Nanobody variants against a class A beta-lactamase domain protein

The target was a class A beta-lactamase catalytic domain-containing protein from Bacillaceae.

Target sequence: MSVAVELPSHSFHINGDSTYSAASLIKIPILLEGFRQAQEGKISLSDRVTIPKEGRVGGAGVLVSLSDHLTLTVEDLLTLMIIVSDNTASNLLIERLGSIAIQDLCDTLQLKQTMLRRKLMDFEAVEQGLNNYTSALDIISCLKVLDIGTEYSPTSRKKMLHILHQQQFDTKLPSRMDRGSVYIANKTGELPGVEHDSAIIKFREKTAYIAVLIDELGQNEPGKDTIAQIGKLMSDFLIKDNS

Starting nanobody, numbered sequentially along the chain: EVQLVESGGGLVQAGGSLRLFCAASGFPVRYFRIAWLRQAPGKRREWVADITTHGRTNYADSVKDRFTISRDNAKNTVSLQMNSLKPEDTAIYFCARQRYPYSYANLRGEEDYSYWGQGTQVTVSS

Modelled complex:
């Protein structure tokens, strides 16, 4: 298990530099690269993308089940990739943005353990030893850049934060929080034996960043319960912190 | 191509030691759980030891405190140091990689592993 926490007054981590299979947490760097290219004028968020029937993948999301000849914007793909973890949207974005450019962003941000080495649902690549990796500390760095990083304009940061806030998967970090009191923007990851969640948590003028990465689970449910308990402790601490 | 090749087996007297080696190619060992399993004549393969992606080591009760699994990421190898060998340790020893990179705890069955080599024979005489 790895936990990384950044609070207004201090930070700590447990195994924060340890490498984990990223699962869907790799979608956070993809989101950042999408907005970097849009900001640089290499793409437009309003660019339309026809969603081919061929090459759609399941595992998470909705595009695999939708009609032929569907057309969505780049911003729609970025949104679906985050809010329902859509793997078809993610693979289309990897192809459009370029895996080299996404990895270059990771290197520029000094994400030591973060690697994009395969498309989503590519189990043949995994059998060959090609997988997506990250660490809890790398995810904290991504979340801080997304929220307050000067690498992005205030408009880009607001849009990315809003996308994370629209997250539909709320059963881990958010599940025991008083969401009437705190703002939460999160991205999940899940595989057999793997449970991840990561969040930006805001209360008044205070912001916390958290990443919890768990693998080697006998069953996934205990991992989800552990993450939910950590989320509760974090939100309660942030509300009660007077520093 | 994913391959695992075992070596270092041989004949040894009871109480002796051997070191087995597992050379991996086609994938980096650091990203997978690697196990040693053994097959005595007429028996199924049994799990002996493994090393996780985070470097945690696990051992079967029958070999605990006598065997040590280790990994060398630079050489892409896994090894099994076997001390205080007993006649019941006589078997063909195989190294294997977890079948899926997504793993539950307690991957102790042969169905949890793949990419079997030919194995290396260990024979312990009394």
């Amino acid at each position: 298990m790895s936990v990384a926490v950044e609070l207004p007054s201090h930070s700590f981590h447990i195994n924060g530099d340890s490498t984990y299979s990223a699962a869907s947490l790799i979608k956070i760097p993809i989101l950042l690269e999408g907005f970097r290219q849009a900001q640089e004028g290499k793409i437009s968020l309003s660019d339309r993308v026809t969603i081919p029937k061929e090459g759609r993948v399941g595992g998470a999301g909705v595009l695999v089940s939708l009609s032929d000849h569907l057309t969505l914007t780049v911003e729609d793909l970025l949104t679906l990739m985050i809010i329902v973890s859509d793997n078809t949207a993610s693979n289309l974005l990897i192809e459009r943005l370029g895996s080299i450019a996404i990895q270059d962003l990771c290197d520029t941000l000094q994400l030591k353990q973060t690697m994009l080495r395969r498309k989503l649902m590519d189990f043949e690549a995994v059998e060959q030893g090609l997988n997506n990796y990250t660490s809890a500390l790398d995810i904290i760095s991504c979340l801080k850049v997304l929220d307050i990083g000067t690498e992005y304009s205030p408009t880009s940061r607001k849009k990315m934060l809003h996308i994370l806030h629209q997250q539909q998967f709320d059963t881990k970090l958010p599940s025991r929080m008083d969401r009437g009191s705190v703002y939460i923007a999160n991205k999940t990851g899940e595989l057999p034996g793997v449970e991840h969640d990561s969040a930006i948590i805001k209360f008044r003028e205070k912001t916390a960043y958290i990443a919890v990465l768990i693998d080697e689970l006998g069953q996934n449910e205990p991992g989800k319960d552990t993450i939910a308990q950590i989320g509760k402790l974090m939100s309660d601490f942030l509300i009660k912190d007077n520093s | 191509e994913v391959q695992l090749v075992e070596s270092g087996g041989g004949l040894v007297q009871a109480g002796g030691s051997l070191r087995l080696f597992c050379a991996a190619s086609g994938f980096p060992v650091r990203y997978f759980r690697i196990a040693w399993l053994r097959q005595a004549p007429g028996k199924r393969r049994e799990w002996v030891a493994d090393i996780t992606t985070h470097g945690r080591t696990n051992y079967a009760d029958s070999v605990k405190d006598r065997f040590t699994i280790s990994r060398d990421n630079a050489k892409n190898t896994v090894s099994l140091q076997m001390n205080s060998l007993k006649p019941e340790d006589t078997a063909i020893y195989f190294c294997a990689r977890q079948r899926y990179p997504y793993s539950y705890a307690n991957l102790r069955g042969e169905e949890d592993y793949s990419y079997w080599g030919q194995g290396t024979q260990v024979t312990v005489s009394s």

All structures and binding outcomes here were predicted by computation, and none was measured.

1. Histidine in place of Tyr102, in the nanobody's CDR3, left predicted binding about the same as that of the starting design. Tyrosine had rested against the target's Phe123, Leu191 and Pro192, whereas the smaller, more polar histidine reached only Leu191. The target's Glu127 also lost its salt bridge to the binder's Arg97 and its hydrogen bond to the binder's Tyr115. The contacts did not explain why these losses were tolerated. The starting design remained the running best.

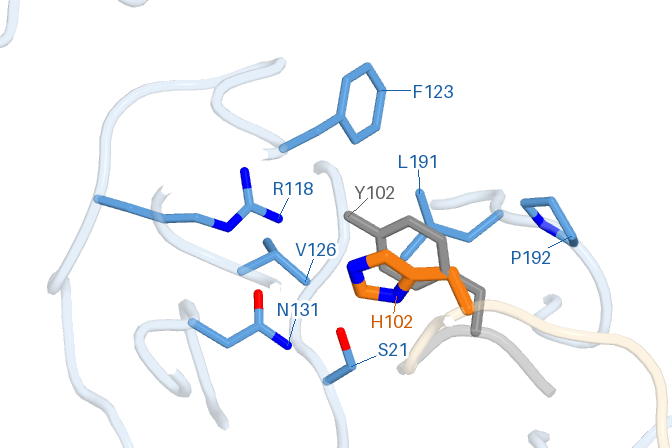
Histidine (orange) in place of Tyr102 (gray), with target residues including Phe123, Leu191 and Pro192 in blue. Here and below, any dashes link polar atoms that lie close in one sampled model; the text goes by what most predictions agree on, which may be fewer bonds.

2. Tryptophan in place of Tyr102 was predicted to boost binding greatly. The larger ring system kept tyrosine's contacts with the target's Phe123, Leu191 and Pro192 and extended to Val126 and Asn131, probably covering this mostly nonpolar patch more fully. Nearby, the binder's Ser103 formed a backbone-to-backbone hydrogen bond with the target's Pro192. The binder's Arg99 gained packing and a salt bridge with the target's Glu127, which gave up its salt bridge to Arg97 and hydrogen bond to Tyr115 of the binder. This mutant became the running best.

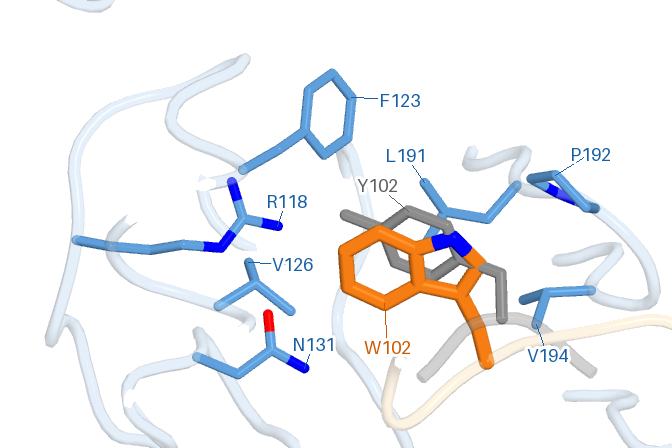
Tryptophan in place of Tyr102, shown with the target's Phe123, Val126, Asn131, Leu191 and Pro192.

3. With arginine in place of Tyr104, also in CDR3, the predicted effect was positive. Tyrosine had lain across the target's loop residues Pro192, Gly193, Gly218 and Gln219; arginine lay against Gly218 and hydrogen-bonded to Asn220. Among other shifts, the binder's His54 settled against the target's Asp215, while the binder's Ser103 lost its backbone bond. A long, flexible side chain may have followed these loops better than a rigid ring. The mutation was carried forward along with Trp102.

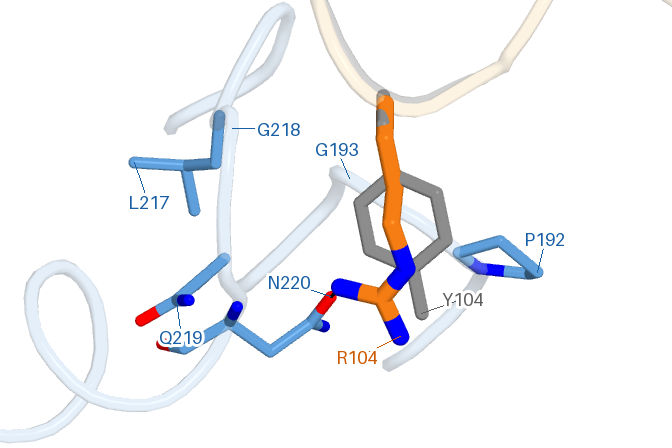
Arginine in place of Tyr104, shown with the target's Pro192, Gly193, Gly218, Gln219 and Asn220.

4. Phenylalanine in place of Pro101 in CDR3 was predicted to diminish binding sharply. Proline had sat against the target's Val126 and Asn131. Phenylalanine kept Val126 but left Asn131 for Phe123 and Leu191, the patch used by the binder's Trp102. The binder's Tyr100 came away from the target's Phe123, and the binder's Arg99 lost its hold on the target's Glu127. Proline restricts the backbone, so a bulky replacement probably disturbed the loop shape that positioned its neighbours. Pro101 was kept.

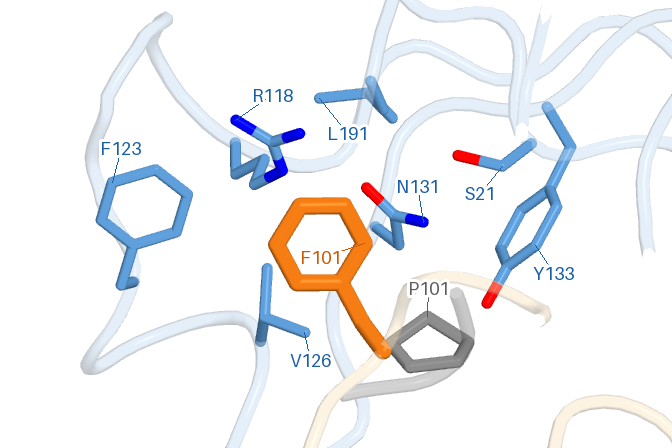
Phenylalanine in place of Pro101, shown with the target's Phe123, Val126, Asn131 and Leu191.

5. The predicted effect of alanine in place of Gln98, near the base of CDR3, was positive. Neither residue made lasting contact with the target. The only change at the interface was that the target's Pro192 now met the binder's Arg104 instead of its Trp102, which did not clearly account for the gain. A smaller side chain may have let the loop settle more comfortably. This mutant, carrying Ala98, Trp102 and Arg104, became the running best.

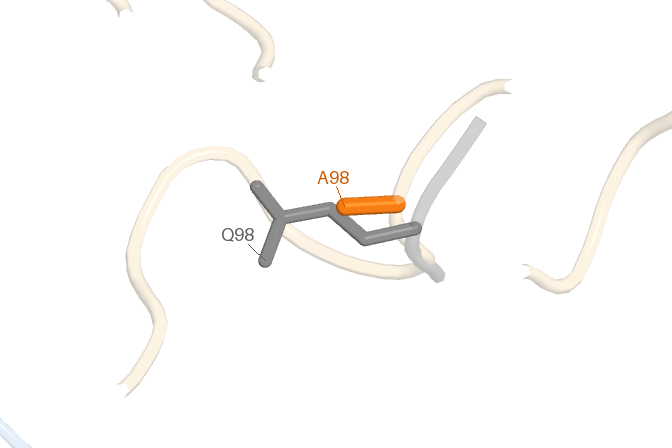
Alanine in place of Gln98, with no target residue near enough to be drawn.

6. Arginine in place of Pro101 had a strongly negative predicted effect. Proline had been nestled against the target's Val126 and Asn131, but the mutant could not be placed reliably on the target, so no new contacts could be assigned. Taken with the phenylalanine mutant, this suggested that the position needed proline's compact shape or its backbone constraint, which neither a large aromatic nor a long charged side chain supplied. The running best was unchanged.

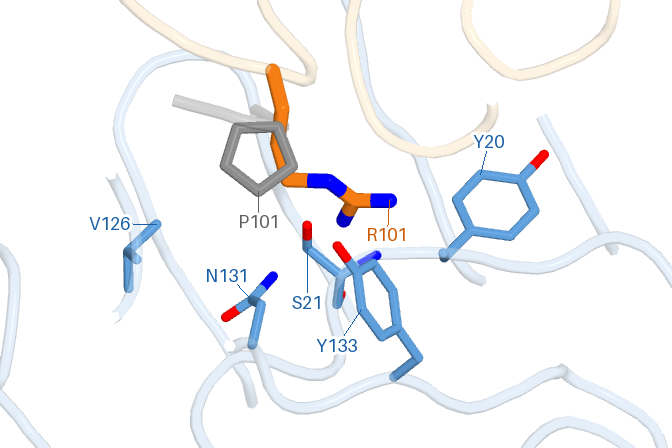
Arginine in place of Pro101, overlaid on the earlier design's pose beside the target's Val126, Asn131 and Tyr133.

7. Aspartate in place of Gly109, further along CDR3, made no appreciable difference to predicted binding. Neither residue engaged the target consistently, and the rest of the interface held. The position apparently lay far enough from the binding surface to accept a side chain and a negative charge. The mutation was not carried forward.

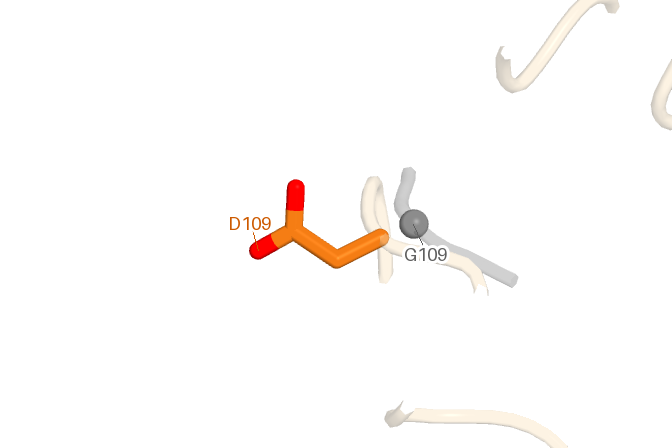
Aspartate in place of Gly109, with no target residue close enough to appear.

8. Asparagine in place of Tyr115, at the end of CDR3, was predicted to diminish binding. Tyrosine had hydrogen-bonded to Glu127 on a target helix, which asparagine, probably too short for the gap, only grazed. The binder also lost the salt bridges from its Arg99 and Arg33 to the target's Glu127 and Glu216 respectively, and the packing of its His54 against the target's Asp215. New contacts from the binder's Trp102, and a salt bridge from its Arg56 to the target's Glu216, apparently did not compensate. Tyr115 stayed.

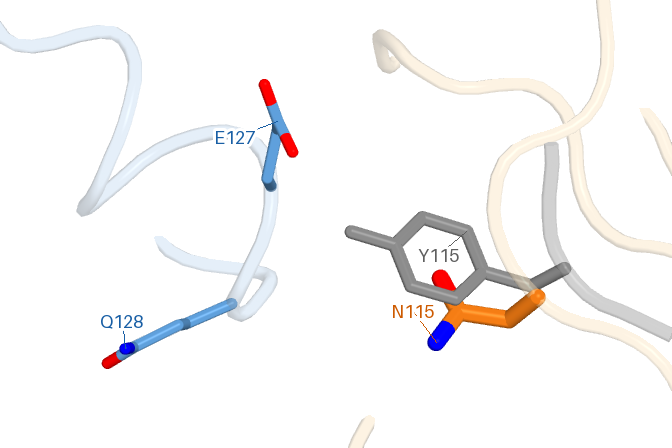
Asparagine in place of Tyr115, shown with the target's Glu127 and Gln128.

9. For serine in place of Arg99 in CDR3, the predicted effect was negative. Arginine had lain along the target's Glu127 and paired with its negative charge. Serine, short and neutral, merely brushed the target's Val126 and Glu127, so the missing reach and charge were a likely cause. The target's Glu216 also switched its salt bridge from the binder's Arg33 to Arg56, which may have contributed. The running best kept Arg99.

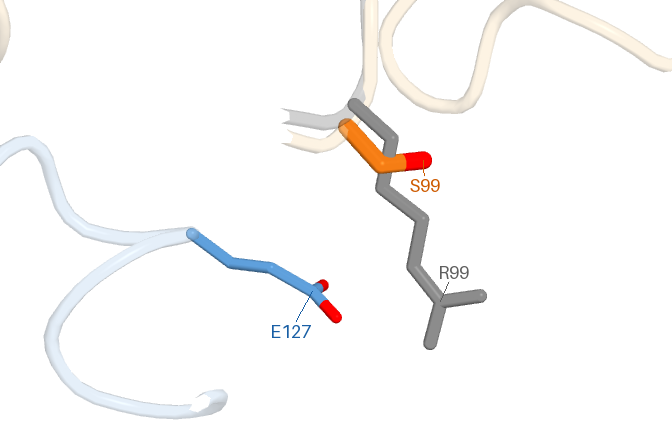
Serine in place of Arg99, shown with the target's Glu127.

10. Arginine in place of Tyr115 was predicted to diminish binding. Although a positive charge might seem suited to the target's Glu127, arginine only skimmed it and the adjacent Gln128, and tyrosine's hydrogen bond was gone. The binder's Tyr100 and His54 lost packing against the target's Glu127 and Asp215 respectively, and the binder's Arg56 again replaced Arg33 at the target's Glu216. Since both a short and a long polar residue fared worse, tyrosine's rigid ring probably mattered, perhaps by aiming its hydroxyl or supporting the loop. The mutation was dropped.

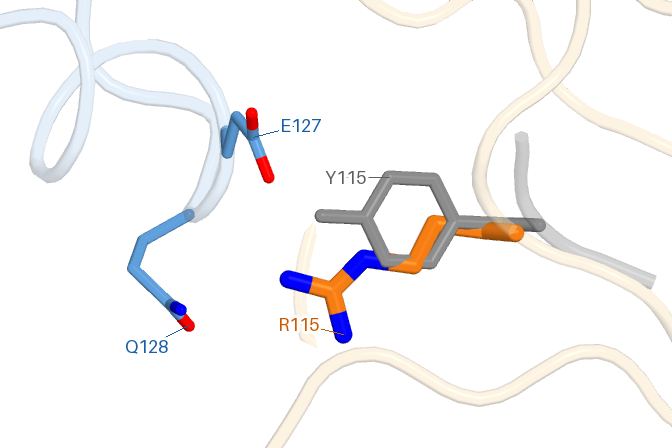
Arginine in place of Tyr115, shown with the target's Glu127 and Gln128.

11. Asparagine in place of Pro28, in CDR1, had an essentially neutral predicted effect. Proline had made only glancing contact with the target's Gly129, and asparagine made none that persisted. Elsewhere, the binder's Arg56 paired with the target's Glu216 and the binder's Pro101 reached the target's Tyr133, without evident benefit. Unlike the proline in CDR3, this one at the rim seemed dispensable. The running best stood.

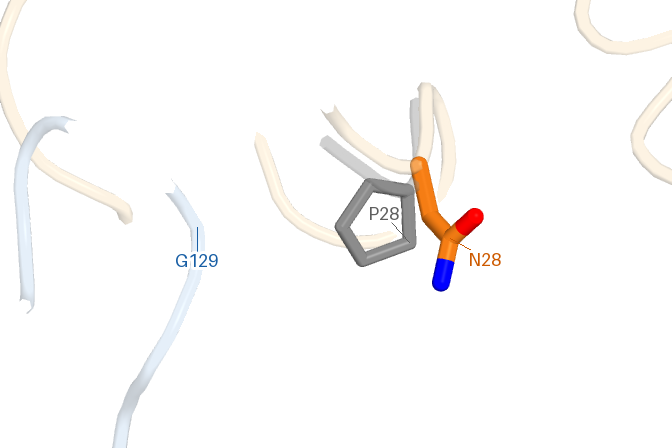
Asparagine in place of Pro28, shown with the target's Gly129.

12. With methionine in place of Arg104, predicted binding was about unchanged. Arginine had leaned on the target's Pro192 and hydrogen-bonded to Asn220 and the backbone of Gly218. Methionine gave up those bonds and lay against the target's Pro192 and Gln219, while the binder's Trp102 regained contact with Pro192. This suggested that arginine's charge and hydrogen bonds were replaceable, and that its earlier advantage over tyrosine may have come from the length and flexibility it shares with methionine. Arg104 was retained.

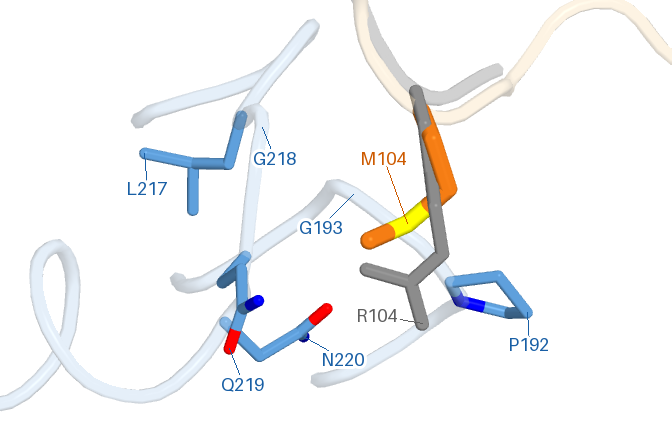
Methionine in place of Arg104, shown with the target's Pro192, Gly218, Gln219 and Asn220.

13. Alanine in place of Gly26, in CDR1, was predicted neither to boost nor to diminish binding. Both residues scarcely reached the target's Gln128, so the added methyl group probably had little to press against or obstruct. The salt bridge between the binder's Arg56 and the target's Glu216 appeared again, with no apparent gain. The mutation was not kept.

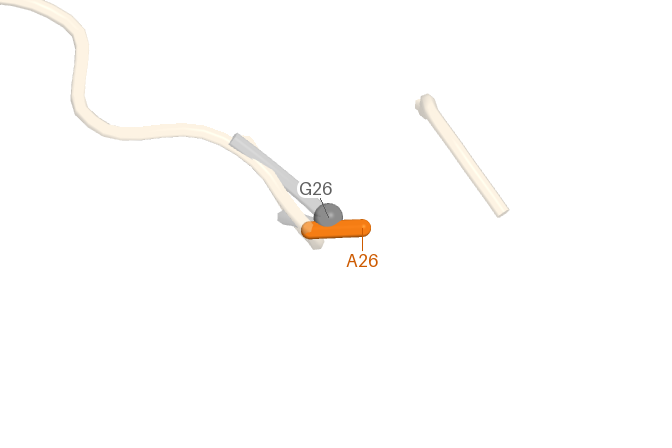
Alanine in place of Gly26, with no target residue within drawing range.

14. Tyrosine in place of Trp102, a return to the starting residue, was predicted to diminish binding greatly. Tryptophan had spanned the target's Phe123, Val126 and Leu191. Tyrosine kept Leu191 but met Ser21 and Val194 instead of the helix residues. The binder's Val2 and Tyr100 also lost packing against the target's Gln128 and Glu127 respectively, and the binder's Arg33 yielded its salt bridge to Arg56. The reversal supported the inference that tryptophan's broad ring was what best bridged this patch. Trp102 stayed.

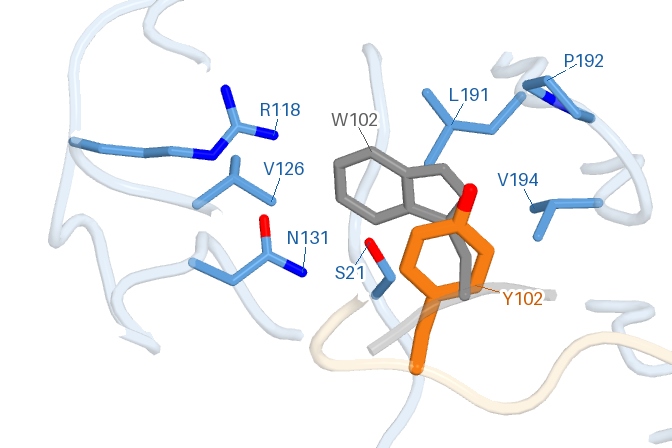
Tyrosine in place of Trp102, shown with the target's Ser21, Val126, Leu191 and Val194.

The best design overall was mutant 5, with alanine in place of Gln98, tryptophan in place of Tyr102 and arginine in place of Tyr104. It was predicted to bind far better than the starting design, and its interface was modelled with confidence.

Final sequence: EVQLVESGGGLVQAGGSLRLFCAASGFPVRYFRIAWLRQAPGKRREWVADITTHGRTNYADSVKDRFTISRDNAKNTVSLQMNSLKPEDTAIYFCARARYPWSRANLRGEEDYSYWGQGTQVTVSS

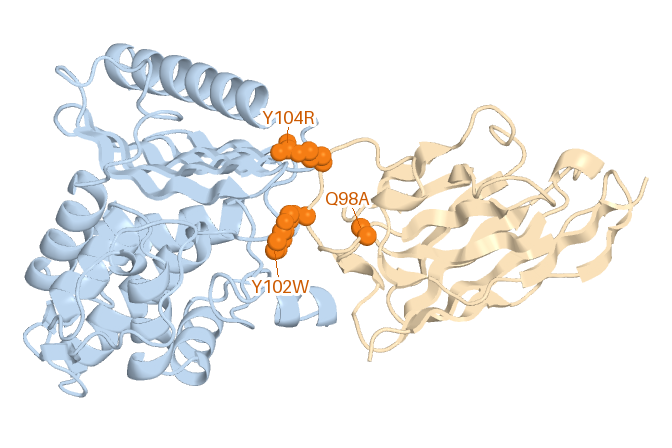
The whole final complex, with the target in pale blue, the binder in pale orange and the side chains that differ from the start as orange spheres.

The predictions favored a binder whose CDR3 covered the target's nonpolar Phe123, Val126 and Leu191. Tryptophan at binder position 102 served far better there than tyrosine, which histidine only matched, and it was joined by Tyr100 and a compact, rigid Pro101. The target's Glu127 was best met by the binder's Arg99 and Tyr115, with the binder's Arg97 bonding to its backbone. At binder position 104, a long, flexible side chain, either arginine or methionine, suited the target's loops, and alanine was preferred to glutamine at position 98, off the interface.

Outside CDR3, the binder's Tyr31 lay against the target's Met115 and Tyr133, and the binder's His54 and Arg33 engaged the target's acidic Asp215 and Glu216 respectively, although no mutation tested these positions. The substitutions tried at binder positions 26, 28 and 109 made little predicted difference. The predictions argued against bulky replacements for the binder's Pro101, a smaller ring at 102, a short neutral residue at 99, and asparagine or arginine at 115.